# Antibody edits against a JAB domain-containing protein

The target, a JAB domain-containing protein: MWLIKKNTLQMIMEASKDSYPKEFGALLRAEGNIIYEIALVPGTIQSERYTLFYMYNKPIDFSIVGSVHSHPSGVTLPSDEDLHMFSMTGSVHIIVGYPFNLENYSAYDRSGNRIQVDIL

The starting antibody Fv, with each chain numbered sequentially: VH: QITLKESGPTLVKPTQTLTLTCSFSGFSLSFPGGAVGWIRQPPGKALEWLALITFDDHKYHTTSLKTRLTISKDTSKNQVVLTMTNMDPVDTATYYCARASPLGPRNALDFDIWGQGTTVTVSS VL: ELVLTQPPSVSAAPGQKVTISCSGSSSKMENLYVSWYQQLPGTAPKLLIYDNNKRPSGIPDRFSGSKSGTSATLGITGLQTGDEADYYCGTGTNGNGRGVFGGGTELTVL

In silico complex, binder last:
């Protein structure tokens, strides 16, 4: 039962457009069940893929609840690589897809099950 | 004018690794190009979805064969490669590659153009 | 894992109508999009219906699709002998990015 602030989701969509055709990735910060901010991973770009999140910067910040990344293909379903990453981190994971309109997202739990994240 | 063609060995011994190549033309998996998947069909049996790779290099494998399958692409050659380890006689099938349709803006990818298929027999 | 169940065979006379069902094993199918494929003897499959009810260019309108709940249906009117084939329902996903096909239905035109 997660909520995301509209402005936060809009910022994710705009960052995804700016990164296109490369993937955009970030961590999700929440208070309670409300995702209100993204946290950018400092320093390192791995590739056109978002794999950097898992490898280097385990968050010390307990407000970090999960991740978001973009699929330039427009497919908001978790790939095998995504499922592996989800299993190792966080409680909530959002995938946004081209063309990155506000409705072009899906959310998943740690096990890759689809979950509801409503826009606040 | 979109075509796909499967190539690789037609006979494989049990425990060997099968490598199949899908060579395609008329579209690209560079950006934005869609996706290519693999489907197999044992003789006289149903179609089985195996794997798919999108132009942004995300990979999707059927859960039951995930540890045996690897899919990759070479966009400069317009090729997608499927590797399947530890082959067994039950893996005898016709293997197809197909383009997954970009016409669906939803979270589904449908196979709109298929190769002719290549038959692989797994036998001693 | 989602399983799609189809009748093994159906038959009807030329000029008649037939329907082929595709039943999903779980409520996951309610949020999935169904496609239908025709496989003529000795050939690769061909996409007939996508997005539950849409036809690719070149597919005649006597082929139709629908979906309600966990069940999808392919309808074929004005049956022709050239429609004798195996028909498969499928999804390009099963809710986690993997596709699945039904068991197939052999259509005979008598």
């Amino acid at each position: 039962m997660w909520l995301i602030k509209k402005n936060t989701l809009q910022m994710i969509m705009e960052a995804s457009k700016d990164s296109y055709p490369k993937e955009f990735g970030a961590l999700l910060r929440a208070e309670g069940n409300i995702i209100y901010e993204i946290a950018l991973v400092p320093g390192t770009i791995q590739s056109e893929r978002y794999t950097l999140f898992y490898m280097y910067n385990k968050p010390i910040d307990f407000s970090i609840v999960g991740s978001v990344h973009s699929h330039p293909s427009g497919v908001t379903l978790p790939s095998d690589e995504d499922l592996h990453m989800f299993s190792m981190t966080g409680s909530v994971h959002i995938i946004v897809g081209y063309p990155f309109n506000l409705e072009n997202y899906s959310a998943y739990d740690r096990s890759g099950n689809r979950i509801q994240v409503d826009i606040l | 004018q979109i075509t796909l063609k499967e190539s690789g060995p037609t006979l494989v011994k049990p425990t060997q690794t099968l490598t199949l190549t899908c060579s395609f033309s008329g579209f690209s998996l560079s950006f934005p190009g869609g996706a290519v998947g693999w489907i197999r069909q044992p003789p006289g049996k149903a179609l089985e979805w195996l794997a798919l790779i999108t132009f942004d290099d995300h990979k999707y494998h059927t859960t039951s064969l995930k540890t045996r399958l690897t899919i990759s692409k070479d966009t400069s050659k317009n090729q997608v490669v499927l590797t399947m380890t530890n082959m067994d006689p039950v893996d005898t099938a016709t293997y197809y590659c197909a383009r997954a349709s970009p016409l669906g803006p939803r979270n589904a990818l449908d196979f709109d153009i298929w190769g002719q298929g290549t038959t692989v027999t797994v036998s001693s | 894992e989602l399983v799609l169940t189809q009748p093994p065979s159906v038959s009807a006379a030329p000029g008649q109508k037939v329907t082929i069902s595709c039943s999903g094993s779980s409520s996951k199918m309610e949020n999935l999009y169904v496609s239908w494929y025709q496989q003529l003897p000795g050939t690769a499959p061909k996409l007939l219906i996508y997005d539950n009810n849409k036809r690719p260019s070149g597919i005649p309108d006597r082929f139709s699709g629908s979906k309600s709940g966990t069940s999808a249906t392919l309808g074929i009117t004005g049956l022709q002998t050239g429609d004798e084939a195996d028909y498969y329902c499928g999804t390009g996903t099963n809710g986690n990015g993997r596709g699945v096909f039904g068991g197939g239905t052999e259509l005979t035109v008598l």

All structures and binding outcomes described here were predicted by a model, and none was measured.

## Step 1: heavy P32D and N107D

In the starting design, the first parent, heavy Pro32 in CDR-H1 grazed target Tyr20, and heavy Asn107 in CDR-H3 rested against target Leu77. Changing both to aspartate was strongly favored by the calculation, and the variant became the parent.

Heavy Asp107 kept the leucine contact, hydrogen-bonded to target Ser106 and formed a salt bridge with target Arg114. Heavy Asp32 made no lasting contact. The charge pair probably helped, though the edits were not separated here.

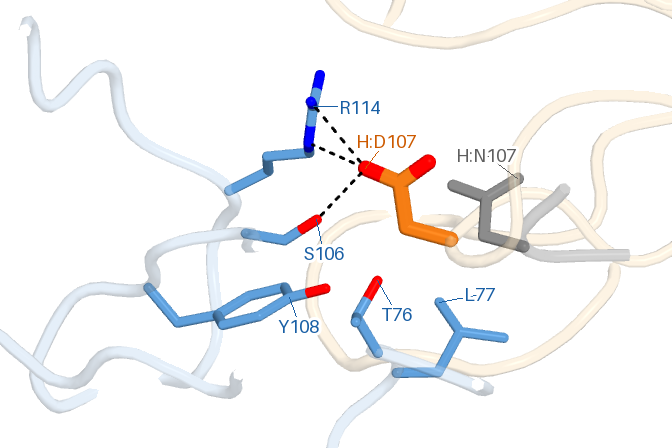
Heavy N107D near target Leu77, Ser106 and Arg114, with the old side chain gray, the new one orange and target residues blue. Only one of the repeated predictions is pictured each time, with dashes for its possible hydrogen bonds; the discussion ignores those that don't recur across predictions.

## Step 2: light T93I

Light Thr93 in CDR-L3 also lay against target Leu77. Isoleucine came out ahead in the prediction and was carried forward.

It met the same leucine, plausibly a better match for a wholly nonpolar side chain. Nearby, light Asn96 gained hydrogen bonds to target Asn113 and the backbone of target Ser111.

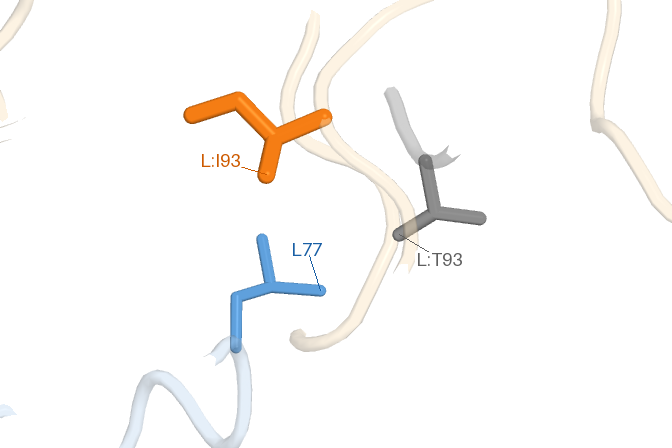
Light T93I beside target Leu77.

## Step 3: heavy D107N and light R98F

Heavy Asp107 paired with target Arg114, while light Arg98 in CDR-L3 paired with target Asp80 and bonded to the backbone of target Pro78. Replacing both greatly reduced predicted binding, so the parent stayed.

Heavy Asn107 only brushed target Gly74, and light Phe98 hardly reached target Leu77. Losing both salt bridges was a likely cause, with each edit's share unknown.

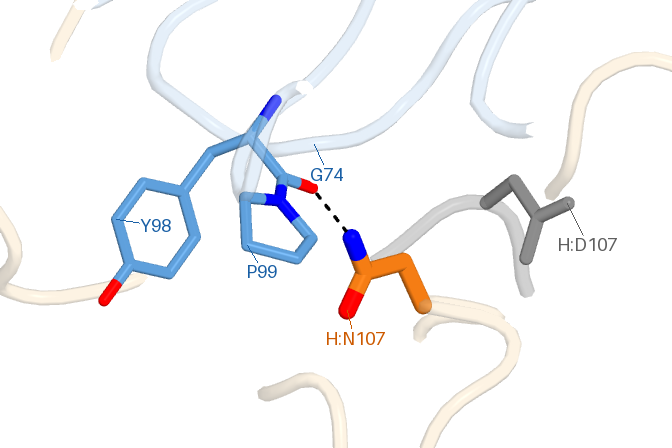
Heavy D107N near target Gly74, Tyr98 and Pro99, with the old binder laid onto the new pose.

## Step 4: heavy A108D

Heavy Ala108 in CDR-H3 had no stable contact with the target. Aspartate there was strongly disfavored and was dropped.

It found no partner either, and light Asn96 lost contacts with target Leu83 and Ser111. Direct contacts did not explain the result; perhaps the larger side chain disturbed the loop.

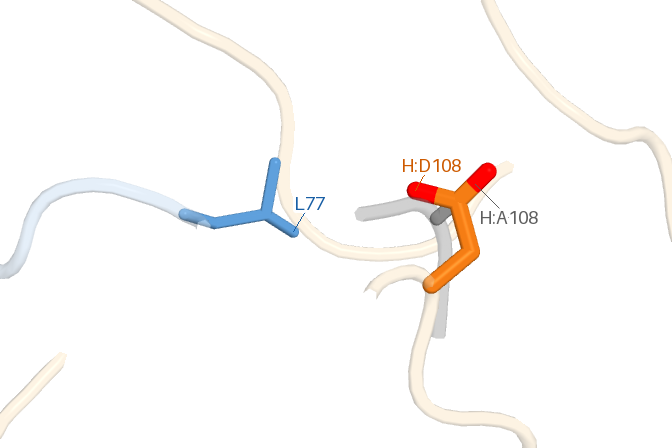
Heavy A108D near target Leu77.

## Step 5: heavy H58Y and R106S

Heavy His58 in CDR-H2 hydrogen-bonded to target Glu23, Arg49, His71 and Ser79. Heavy Arg106 in CDR-H3 skimmed target Gly74, Thr76 and Tyr98. The double edit came out behind in the prediction and was not kept.

Heavy Tyr58 bonded to target Glu23 and the Ser70 backbone but lost histidine's other hydrogen bonds, while heavy Ser106 bonded to target Thr76. The compact histidine may have suited this polar site better, although either edit could have caused the decline.

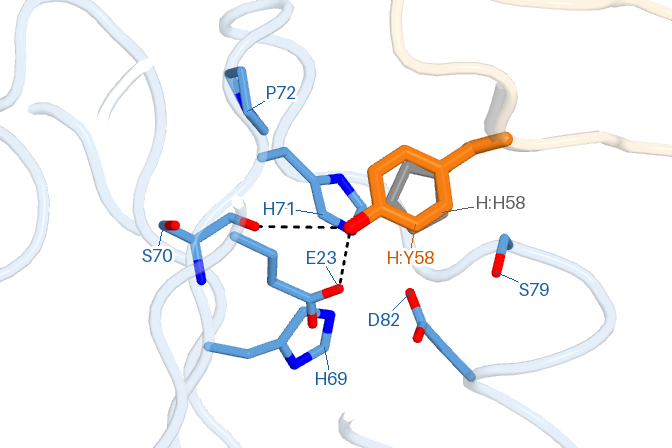
Heavy H58Y among target Glu23, Ser70, His71 and Ser79.

## Step 6: heavy R106G and D107N

These edits replaced heavy Arg106, loosely placed by target Gly74, and heavy Asp107, which engaged target Leu77 and Arg114. Together they were predicted to be very harmful, and the parent stood.

Heavy Gly106 held no contact, and heavy Asn107 merely grazed target Gly74, Val75 and Tyr98. The loop may have slipped once it lost its salt bridge and gained a flexible glycine.

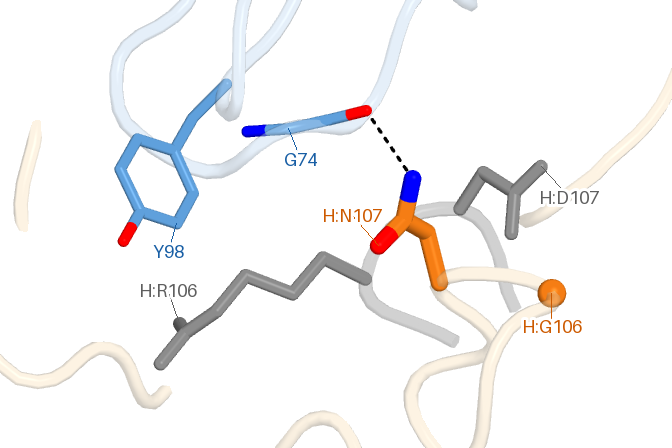
Heavy R106G and D107N near target Gly74 and Tyr98, with the old binder laid onto the new pose.

## Step 7: heavy D107G

This edit removed the heavy Asp107 side chain that met target Leu77 and Arg114. The variant fell far behind in the prediction and was set aside.

Glycine made only faint contact with target Gly74 and Val75, and light Asn96 lost contacts with target Leu83, Ser111 and Gly112. This suggested that an anchored side chain at heavy 107 steadied the light chain's contacts too.

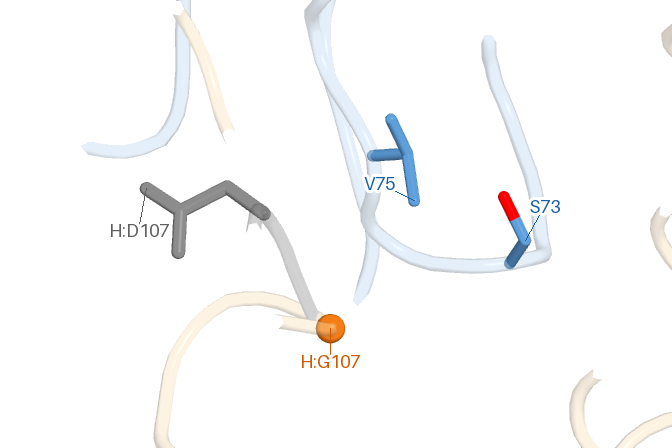
Heavy D107G near target Ser73 and Val75, with the old binder laid onto the new pose.

## Step 8: heavy R106S

Heavy Arg106, with its glancing contacts to target Gly74, Thr76 and Tyr98, was now changed alone. The calculation strongly disfavored serine, and the parent was retained.

The model could not place this variant reliably, so contacts offered no explanation. The same edit had cost less alongside heavy H58Y, which left the arginine's role uncertain.

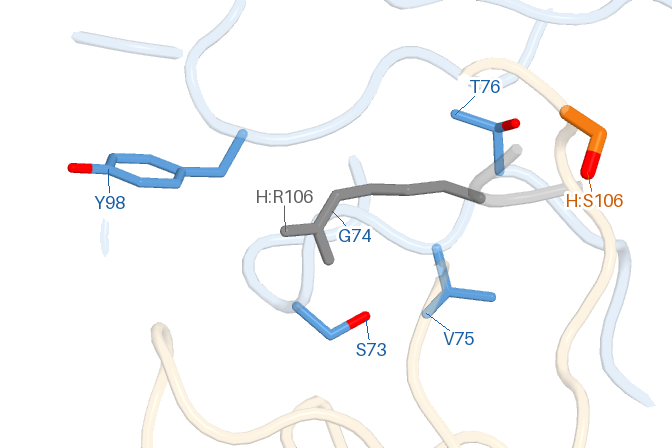
Heavy R106S near target Gly74, Thr76 and Tyr98, with the variant laid onto the parent's pose.

## Step 9: light N96Y

Light Asn96 in CDR-L3 touched target Leu83 and hydrogen-bonded to target Asn113 and the backbone at Ser111 and Gly112. With tyrosine, predicted binding was essentially unchanged, and the parent stayed.

Light Tyr96 simply leaned on target Asn113, while heavy Arg106 and Asp107 gained bonds to target Thr76 and Ser106, respectively. Either those gains compensated, or the asparagine's bonds had contributed little.

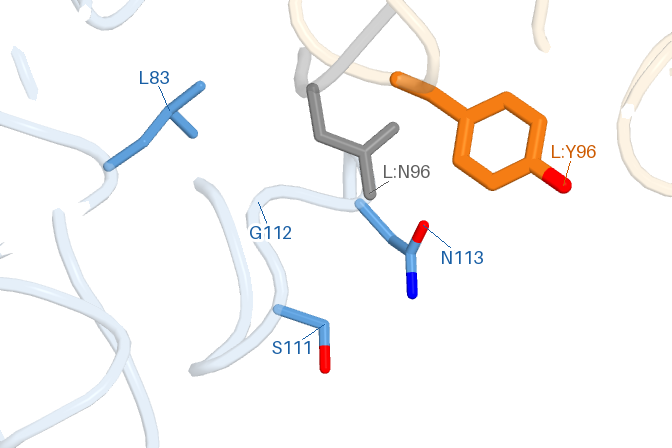
Light N96Y beside target Leu83, Ser111, Gly112 and Asn113.

## Step 10: heavy A108T

Heavy Ala108, still without a regular target partner, became threonine. Predicted binding dropped sharply, and the edit was discarded.

Threonine made no lasting contact, and light Asn96 again lost its hold on target Leu83 and Ser111. Since both charged and neutral replacements had fared badly, size or loop shape seemed a likelier cause than charge.

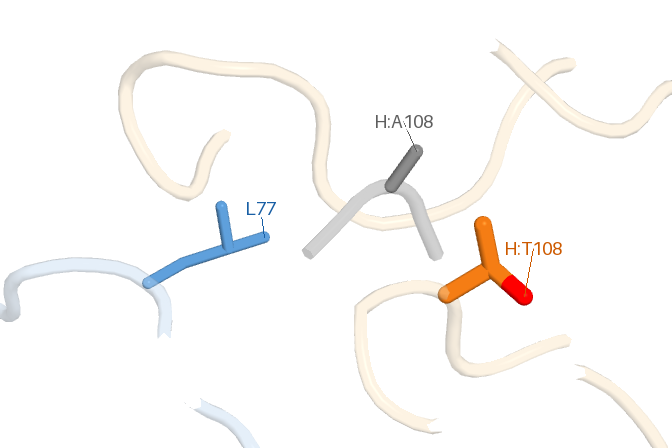
Heavy A108T near target Leu77.

## Step 11: heavy F55N and Y60K

In CDR-H2, heavy Phe55 brushed target Ser73, while heavy Tyr60 lay across target Leu77, Pro78 and Ser79 and bonded to the leucine's backbone. Their joint replacement was heavily disfavored, leaving the parent in place.

Heavy Asn55 settled against target Ser73, but heavy Lys60 touched only target Leu77, without the hydrogen bond. Lysine probably could not replace the broad aromatic ring, though neither edit was tried alone.

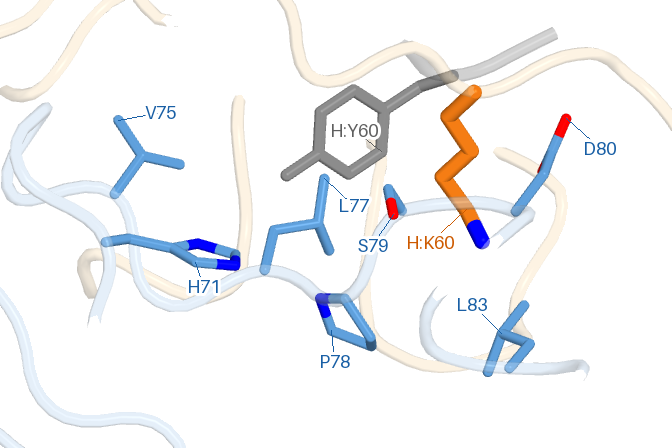
Heavy Y60K beside target Leu77, Pro78 and Ser79.

## Step 12: heavy D107G and light N96V

Heavy Asp107 bridged to target Arg114, and light Asn96 bonded along target Ser111 to Asn113. With glycine and valine in their places, the design came out far behind in the prediction and was dropped.

Heavy Gly107 skimmed target Gly74 and Val75, and light Val96 had no persistent contact. The glycine alone had been very costly, so valine's effect could not be judged.

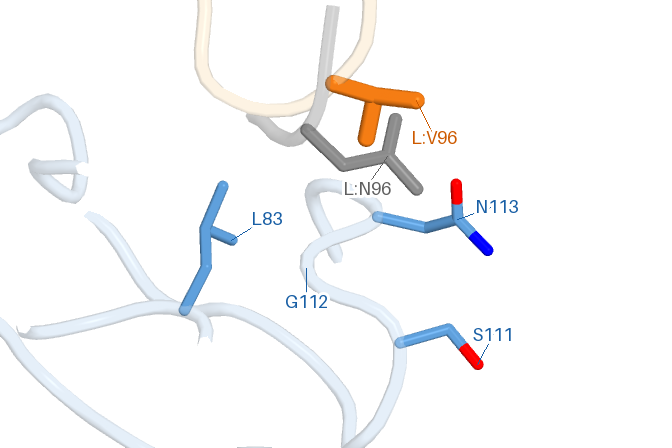
Light N96V near target Leu83, Ser111, Gly112 and Asn113.

## Step 13: heavy T54L and D107N

Heavy Thr54 in CDR-H2 just reached target Ser73 and Val75, and heavy Asp107 held target Leu77 and Arg114. The two edits improved predicted binding, and this variant became the parent.

Heavy Leu54 fitted against target Ser73 and Val75. Heavy Asn107 gave up the salt bridge but stayed on target Leu77 and hydrogen-bonded to the side chain and backbone of target Thr76. Leucine's longer nonpolar reach may have supported a pose in which asparagine could anchor the loop, unlike in steps 3 and 6, but no variant isolated its effect.

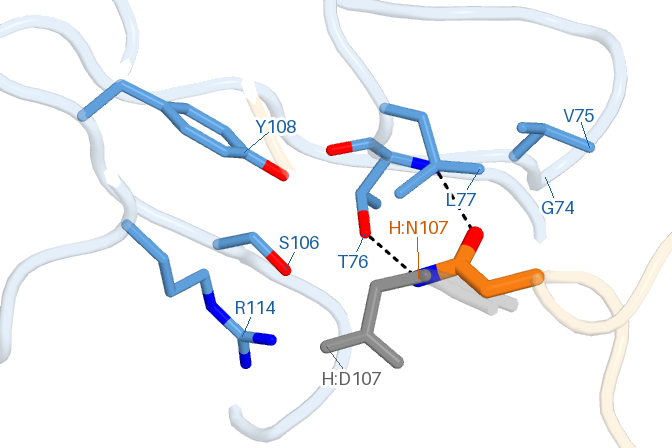
Heavy D107N among target Thr76, Leu77, Ser106 and Arg114.

## Step 14: heavy L54T and light R98Y

Heavy Leu54 sat against target Ser73 and Val75, and light Arg98 engaged target Pro78 and Asp80. Changing both was predicted to be very harmful, so the parent remained.

The pose shifted. Heavy Thr54 touched only target Ser73, and light Tyr98 found no steady partner. Lost nonpolar contact and the lost arginine bonds may both have mattered, despite a new salt bridge from heavy Lys66 to target Asp80.

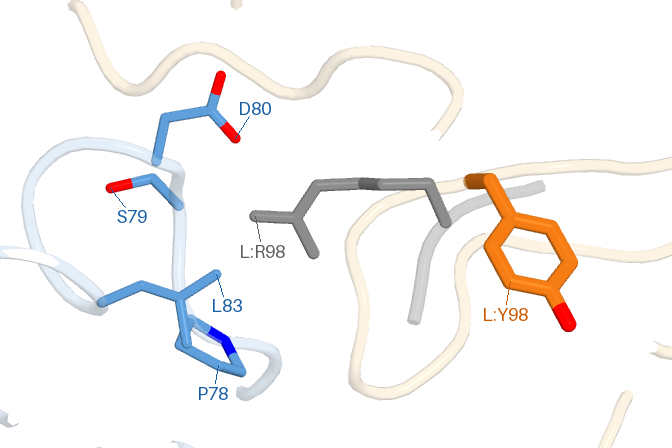
Light R98Y near target Pro78, Ser79, Asp80 and Leu83.

## The design with heavy P32D, heavy T54L and light T93I

The best design came from step 13 and stood far ahead of the start in the prediction, with heavy 107 back at its original asparagine.

Its sequence: VH: QITLKESGPTLVKPTQTLTLTCSFSGFSLSFDGGAVGWIRQPPGKALEWLALILFDDHKYHTTSLKTRLTISKDTSKNQVVLTMTNMDPVDTATYYCARASPLGPRNALDFDIWGQGTTVTVSS VL: ELVLTQPPSVSAAPGQKVTISCSGSSSKMENLYVSWYQQLPGTAPKLLIYDNNKRPSGIPDRFSGSKSGTSATLGITGLQTGDEADYYCGTGINGNGRGVFGGGTELTVL

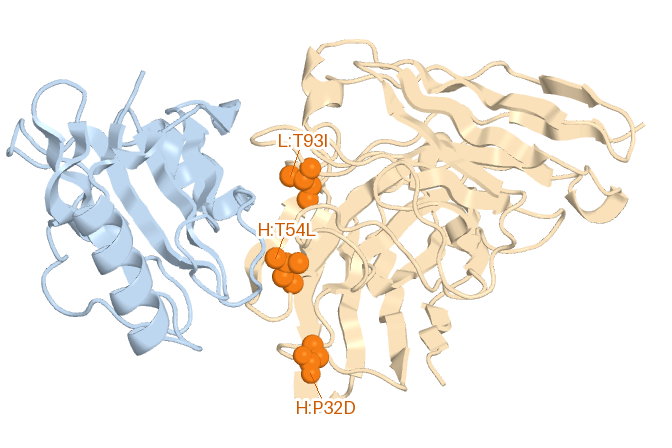
The whole final complex, with the target pale blue, the binder pale orange and side chains that differ from the start as orange spheres.

## What the predictions favored

The predictions favored a binder that followed the target loop from Pro72 to Ser79 and reached Asp80 in the adjoining helix. Nonpolar side chains covered its hydrophobic residues: heavy Leu54 and Leu109 met target Val75, while light Ile93 and aromatic heavy Tyr60 met target Leu77.

Polar partners surrounded them. Heavy Asp56 bonded to target Ser73, heavy His58 to target Glu23, His71 and Ser79, and heavy His61 and positively charged light Arg98 to target Asp80. Heavy 107 did best with an anchored polar side chain, either aspartate reaching target Arg114 or, alongside heavy Leu54, asparagine reaching target Thr76.

The calculation disfavored glycine at heavy 107, serine at heavy 106, and aspartate or threonine in place of the small heavy Ala108, so sparse contact did not make a position safe to edit. Replacing heavy His58, heavy Tyr60 or light Arg98 also looked risky, although that evidence came only from paired edits.